Researcher: The target is TATA-box-binding protein: MFTPLSTPGHPMTFLTPATPSSANPGIIPQIVSVVSTANLGCKLDLKKIVRHAKDAQYDPKKFAAVIMRIREPRTTAQIFKSGKMSVLGAKSEEDSKIAARRYARIIQKLGFEVKFSNFKIQSIVGVCDVKFHIRLEGLVLAHKLISSYEPELFPGLIYHMANPRVVVTIFVHGKIVLTGAKMKSEIYEAFDYIYPILKQFKI

The starting antibody Fv is: VH: EVQLVESGGGLVQPGGSLRLSCAASGFTILLSVVHWVRQSPGKGLEWVARILQILGETRYADSVKGRFTISADTSKNTAYLQMNSLRAEDTAIYYCSRSEFRSPYRLDYWGQGTLVTVSS VL: DIQMTQSPILLSASVGDRVTITCRASQDIKSKLAWYQQRTNGSPRLLIYSASNLQSGVPSRFSGSRSGTDFTLTISSLQPEDIADYYCQQSKSPSLTFGAGTKVEIK

Here is the predicted structure of the unmutated complex.
Amino acid sequence: MFTPLSTPGHPMTFLTPATPSSANPGIIPQIVSVVSTANLGCKLDLKKIVRHAKDAQYDPKKFAAVIMRIREPRTTAQIFKSGKMSVLGAKSEEDSKIAARRYARIIQKLGFEVKFSNFKIQSIVGVCDVKFHIRLEGLVLAHKLISSYEPELFPGLIYHMANPRVVVTIFVHGKIVLTGAKMKSEIYEAFDYIYPILKQFKI
Amino acid sequence: EVQLVESGGGLVQPGGSLRLSCAASGFTILLSVVHWVRQSPGKGLEWVARILQILGETRYADSVKGRFTISADTSKNTAYLQMNSLRAEDTAIYYCSRSEFRSPYRLDYWGQGTLVTVSS
Amino acid sequence: DIQMTQSPILLSASVGDRVTITCRASQDIKSKLAWYQQRTNGSPRLLIYSASNLQSGVPSRFSGSRSGTDFTLTISSLQPEDIADYYCQQSKSPSLTFGAGTKVEIK
Repeated sequence: MFTPLSTPGHPMTFLTPATPSSANPGIIPQIVSVVSTANLGCKLDLKKIVRHAKDAQYDPKKFAAVIMRIREPRTTAQIFKSGKMSVLGAKSEEDSKIAARRYARIIQKLGFEVKFSNFKIQSIVGVCDVKFHIRLEGLVLAHKLISSYEPELFPGLIYHMANPRVVVTIFVHGKIVLTGAKMKSEIYEAFDYIYPILKQFKI
Repeated sequence: EVQLVESGGGLVQPGGSLRLSCAASGFTILLSVVHWVRQSPGKGLEWVARILQILGETRYADSVKGRFTISADTSKNTAYLQMNSLRAEDTAIYYCSRSEFRSPYRLDYWGQGTLVTVSS
Repeated sequence: DIQMTQSPILLSASVGDRVTITCRASQDIKSKLAWYQQRTNGSPRLLIYSASNLQSGVPSRFSGSRSGTDFTLTISSLQPEDIADYYCQQSKSPSLTFGAGTKVEIK
């Protein structure tokens, strides 16, 4: 598998890899974390929220936001005076949105004029295990411009994929971490691209 | 906007146990290395433990191996330090700190610390 | 363990002075060294990483350099808010170690 040296508009001197050998054997990365943001559209009285809401914490001397949790989907929200909110810990894009709407509804029931808007998936994390060992020293040398490997500092090889824009972290024992995606399809696409490269360096 | 808040410090007798918490905001602990670093007048700053949550990997200073356990709960975005068999020399201010997981020794954010006192 | 020997232990200087703090590693650590500032009743704050890289948000009067196993933190013009303890930290080994600290005070 080869990604040619690319300048926008530059003719490619090698075929785009679409060979059967690039197909993985049914390994599908697992989505393990989704971070989203939303806007509640109004200013909030955080002391009122913590006083009346279930499972909420607020100490303005230690933390600028209310920390609120729900069990279904099991998530944590960080809710700011401005009405901005972050939702962490969901296992899917849909669950992150469901959770964000539930937090918004909780705030609305406390008497705030909530206008839920600007829901955005900020980050998706995927993981998988290819079940073989990988010669990371060879891999980094073959991909010097877009990867780094300094095992005394960090045991994983860091691979900066441009399309999709995903950072792939690769460990010797075959565990793979995919970060920086905005959609789950980018996780799957990034893994499908990297898998034949990993096989080239299989031990 | 990144913040870390430690809690759970207090006075405990030698041989006792204590659990510290490190609540994180503005980043996910899943993509972080969370460190515990303690500070005392006799030893200065001393690294204690770290967890690389996405891999479930932990590492401990020799002085605490077998007595301390670091853990994390990604859904709560919180890391923990369980301290057992406490000794007088464990008396310190305990900080949690984080690194982005691909730069694991660049401790770029620190909590305010929580005091642990081990005394009869 | 990699030992970090920091000097001086105490540094008294006037506002506007150039201040230099030294940290020596017991073995070659390449450039895997960080500098931290800690004000009274405060937490450590990262100033410099990888020996010479300025952390975002840190004033440009701070700089770091390396010569072999000797590392230097320089404050080009000391300000009153720079009164603090300063620590170096090696990251060549996963068992991180810190220097003993340098207290900087105003004469």

Modeller: All structures and binding effects discussed here are predicted by computation, not measured in a laboratory.

Researcher: With each chain numbered sequentially, the first mutant is F101W in the heavy chain (HC). Phe101 rests against the target's Phe154, Thr169 and Thr179. What happens?

Modeller: Predicted affinity rises, and this becomes the best design so far. Trp101 keeps target Phe154 and Thr169, leaves Thr179 and reaches Phe171 and Val177, while HC Tyr105 loses target Leu153. The larger ring probably covers more of this mostly nonpolar strand surface.

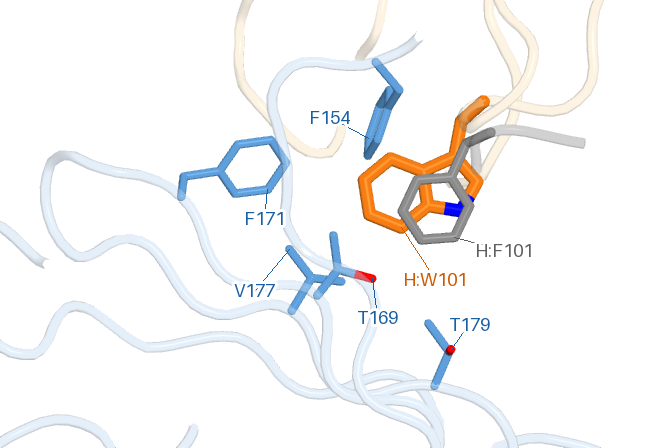
HC F101W, with the old side chain gray, the new one orange, and target Phe154, Thr169, Phe171, Val177 and Thr179 blue. These views use one predicted model apiece and draw its polar contacts as dashes; some don't hold up in repeat predictions, and the text doesn't count them.

Researcher: What about HC I29V together with N53K in the light chain (LC)? Neither original residue has a lasting contact with the target.

Modeller: Predicted affinity is about the same. The new residues make no stable contact either, and neither is kept.

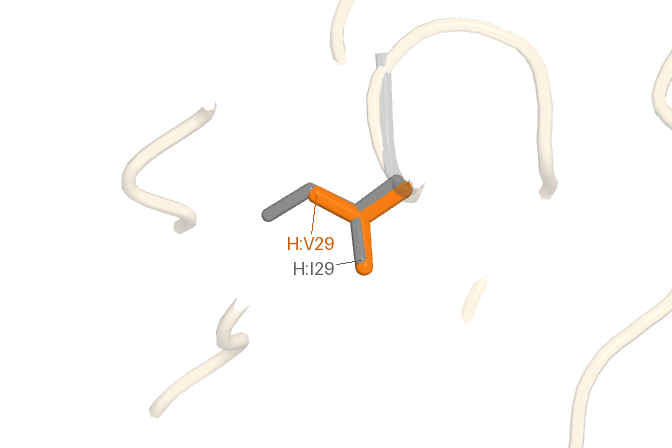
HC I29V, with no target residue close enough to draw.

Researcher: HC Arg106 also lacks a regular partner on the target. How does R106Y fare?

Modeller: It is predicted to diminish binding, so arginine stays. Tyr106 finds no partner, and HC Tyr105 regains target Leu153. These contacts do not explain the loss.

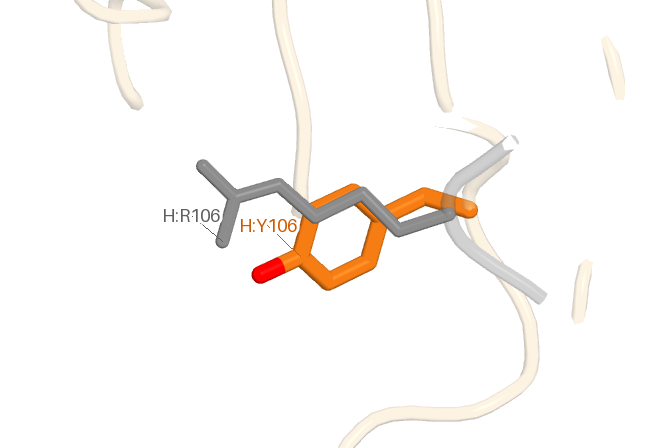
HC R106Y, with no target residue near enough to show.

Researcher: LC Lys32 hydrogen-bonds to the backbone of target Glu152. What does K32V do?

Modeller: It brings a predicted gain and joins Trp101 in the best design so far. Val32 trades that bond for packing against target Leu153, which HC Tyr105 also touches again. HC Ile54 loses a backbone hydrogen bond to target Lys175. A compact nonpolar side chain plausibly suits the leucine better than a charged one does.

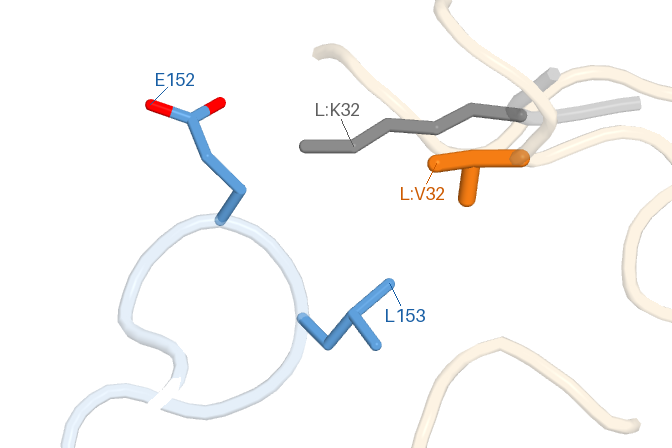
LC K32V beside target Glu152 and Leu153.

Researcher: With HC Tyr105 lying against target Leu153, what comes of Y105R?

Modeller: Predicted affinity holds level, and tyrosine stays. Arg105 hydrogen-bonds to the backbone of target Glu152 and Leu153, perhaps just making up for the packing it replaces.

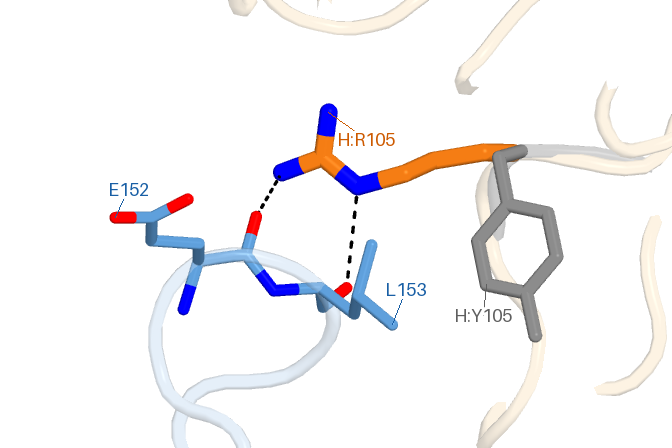
HC Y105R beside target Glu152 and Leu153.

Researcher: And HC Y105N, which puts a smaller residue beside that same leucine?

Modeller: There is no clear predicted change, so it is not adopted. Asn105 only grazes target Leu153, suggesting that the tyrosine's packing contributes little.

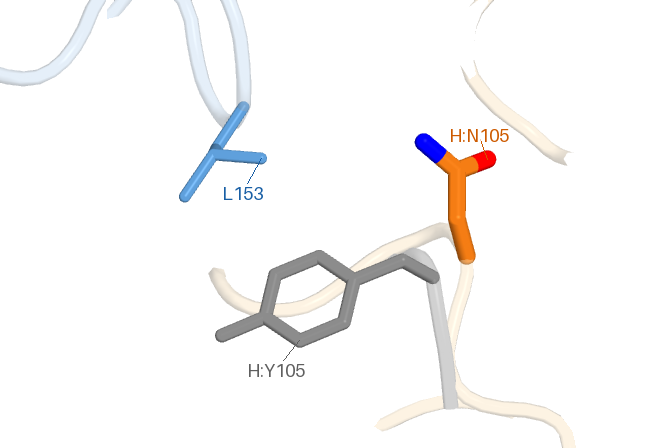
HC Y105N with target Leu153.

Researcher: HC Ile54 touches target Val127 and Val177, and LC Lys92 forms a salt bridge with target Glu152. What if HC I54V and LC K92R come together?

Modeller: The mutant is neither superior nor inferior by the score, and is set aside. Val54 retains only Val177, while Arg92 lies against Glu152 without the salt bridge. The lost interactions may be dispensable, though the pairing could hide opposing effects.

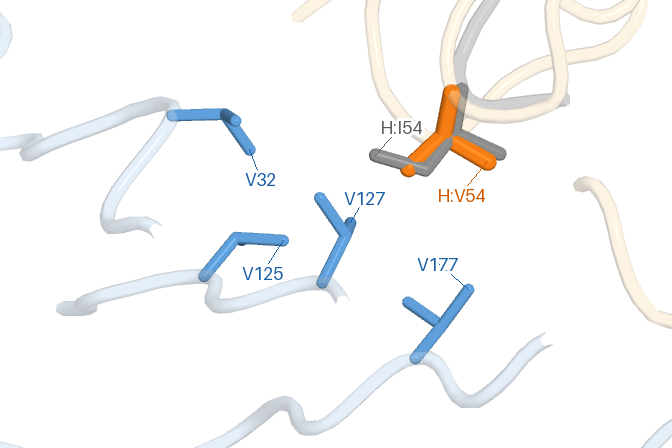
HC I54V with target Val32, Val125, Val127 and Val177.

Researcher: HC Leu31 sits against target Val125 and Thr179. What is the effect of L31E?

Modeller: Predicted affinity hardly moves, and leucine remains. Glu31 keeps Val125 but not Thr179. HC Ile54 switches from target Val127 to Val125, HC Asn77 meets target Leu88, and HC Lys76 stops packing against target Arg74. Glutamate's flexible carbon stem may stand in for part of the leucine.

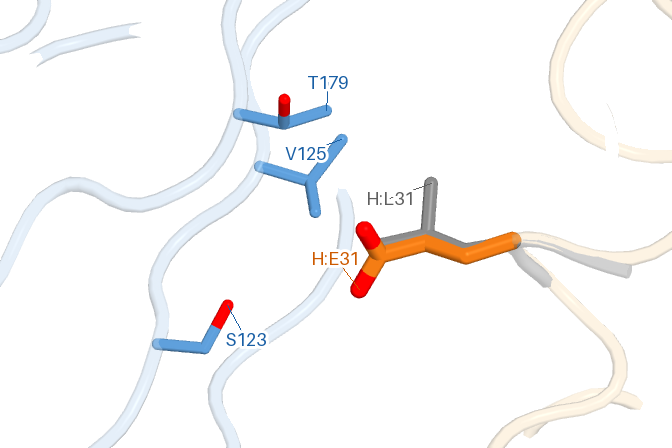
HC L31E with target Ser123, Val125 and Thr179.

Researcher: How about HC L55M, where the leucine contacts target Phe171?

Modeller: Predicted binding is essentially unchanged, so it is not carried forward. Met55 keeps Phe171 and adds target Lys175. Either nonpolar side chain seems adequate here.

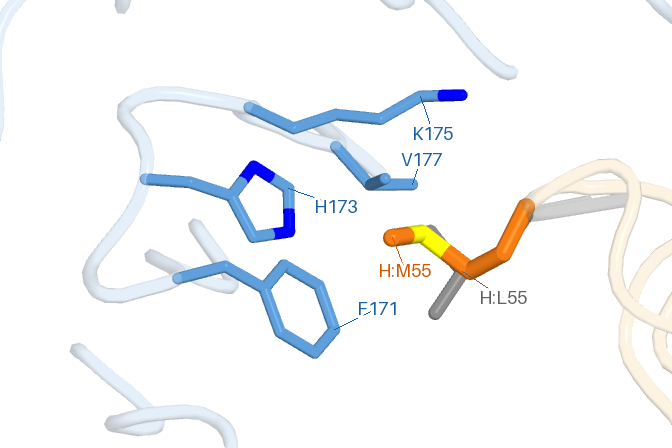
HC L55M with target Phe171, His173, Lys175 and Val177.

Researcher: Neither HC Leu107 nor LC Pro94 consistently touches the target. What follows from HC L107I with LC P94D?

Modeller: Predicted affinity increases, and both enter the best design so far. Neither new residue settles against the target, although HC Ser25 gains a hydrogen bond to target Gln78. An indirect effect on loop shape is possible, but the contacts give no firm explanation, and neither substitution can be credited alone.

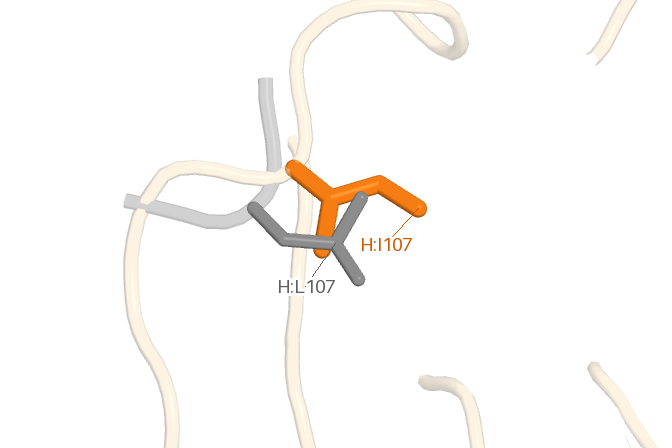
HC L107I, with no target residue within drawing range.

Researcher: HC Leu30 contacts target Val125, and HC Tyr105 still meets target Leu153. What does L30M with Y105Q give?

Modeller: About the same predicted affinity, so both are left behind. Met30 moves to target Val32 and Ser33, Gln105 merely brushes Leu153, and the bond from HC Ser25 to target Gln78 disappears. That bond alone therefore seems unlikely to explain the preceding gain.

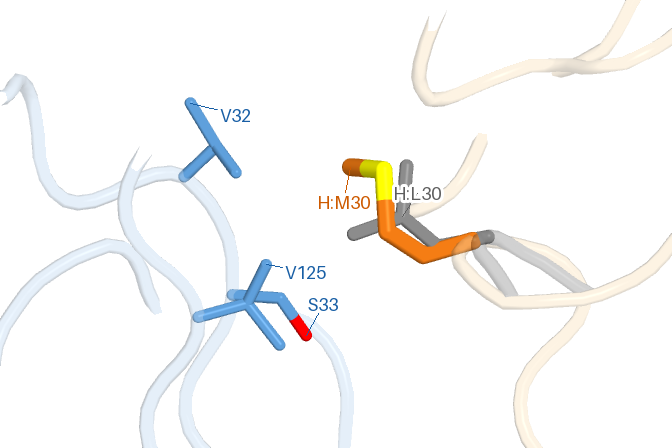
HC L30M with target Val32, Ser33 and Val125.

Researcher: Returning to HC Leu31, against target Val125 and Thr179, how does L31F compare?

Modeller: It is inferior by the score, and leucine is retained. Phe31 holds only Val125, and the antibody shifts on the target. HC Leu55 gains target Val177, HC Glu57 forms a salt bridge with target Lys175, and HC Ser75 hydrogen-bonds to target Arg74. However, HC Gln3 and Val5 lose contacts with target Lys62 and Phe63. The rigid ring may fit only by unseating this part of the framework.

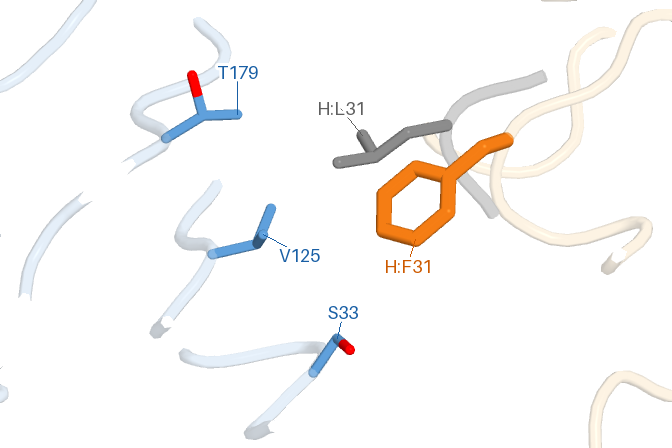
HC L31F with target Ser33, Val125 and Thr179.

Researcher: And HC L31Y, replacing the same leucine beside target Val125 and Thr179?

Modeller: Predicted affinity falls sharply, so Leu31 stays. Tyr31 keeps Val125 and hydrogen-bonds to target Ser123. HC Gln3 now leans on target Lys62, and HC Arg102 bonds to target Thr179, but the same framework contacts vanish as with phenylalanine. Glutamate also gives up Thr179 without a predicted loss, so aromatic bulk is the likelier problem. Why tyrosine costs so much more is unclear.

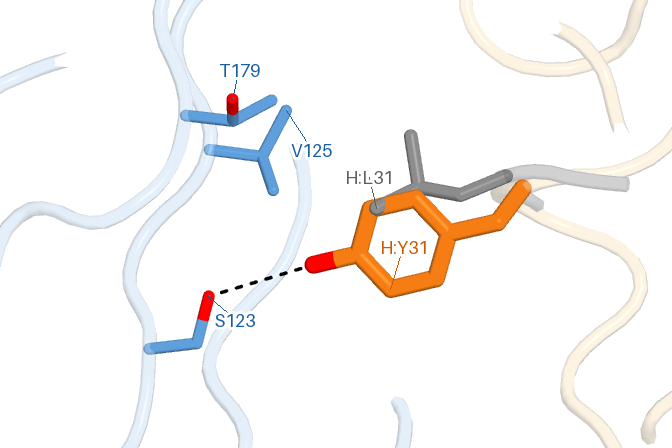
HC L31Y with target Ser123, Val125 and Thr179.

Researcher: HC Leu30 touches target Val125, and HC Leu55 touches target Phe171. What about L30F with L55F?

Modeller: The result is a predicted loss, and neither is kept. Both rings preserve those contacts, with Phe30 adding target Val32 and Ser33, and Phe55 adding target Lys175 and Val177. HC Gln3 gains a bond to the backbone of target Phe63, but HC Val5 leaves that residue and HC Ser25 loses its bond to target Gln78. The added bulk may disturb the framework's fit, though either substitution could be responsible.

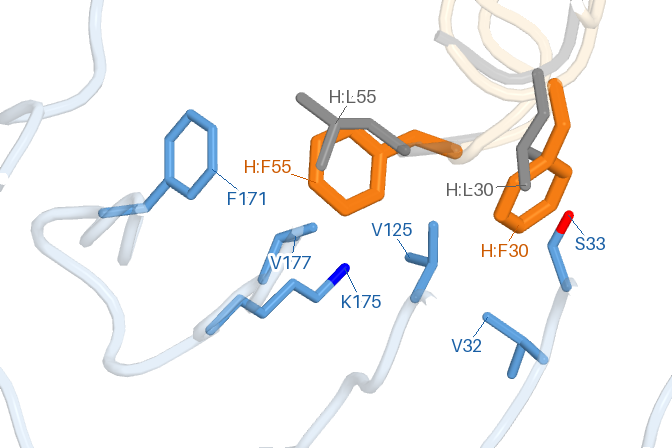
HC L55F and L30F with target Val32, Ser33, Val125, Phe171, Lys175 and Val177.

Researcher: Which design is best overall?

Modeller: The one carrying HC F101W and L107I with LC K32V and P94D. Its predicted affinity is far above that of the starting design, and its interface is modelled with confidence.

Its sequence is: VH: EVQLVESGGGLVQPGGSLRLSCAASGFTILLSVVHWVRQSPGKGLEWVARILQILGETRYADSVKGRFTISADTSKNTAYLQMNSLRAEDTAIYYCSRSEWRSPYRIDYWGQGTLVTVSS VL: DIQMTQSPILLSASVGDRVTITCRASQDIKSVLAWYQQRTNGSPRLLIYSASNLQSGVPSRFSGSRSGTDFTLTISSLQPEDIADYYCQQSKSDSLTFGAGTKVEIK

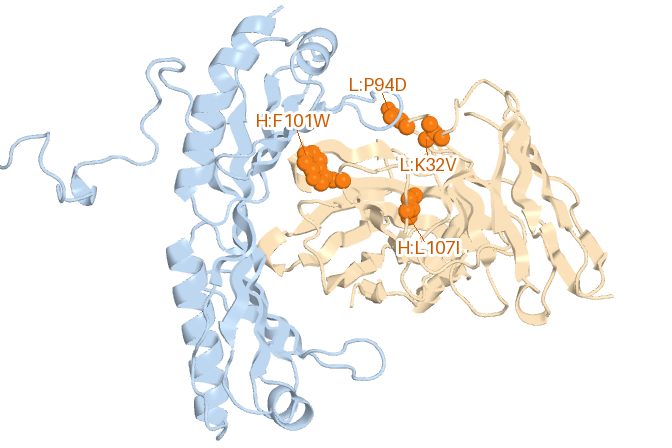
The whole final complex, with the target pale blue, the binder pale orange and side chains that differ from the start as orange spheres.

Researcher: What does this target want from a binder?

Modeller: The predictions favor nonpolar side chains sized to their sites: tryptophan at HC 101 over target Phe154, Thr169, Phe171 and Val177, and valine at LC 32 near target Leu153, although that valine's contact does not persist in the final model. They also favor HC Ile107 with LC Asp94, and arginine over tyrosine at HC 106, all without stable target contacts.

Aliphatic HC Leu30, Leu31, Ile54 and Leu55 cover the target's strands, while HC Arg102 and Pro104 meet target Phe154. The framework takes part too, with HC Gln3, Val5 and Ser25 around target Phe63, and HC Asp73 paired with target Arg74. HC 105 tolerates varied polar residues.

The predictions argue against aromatic rings at HC 31, or at HC 30 and 55 together, where new contacts come with the loss of existing framework contacts.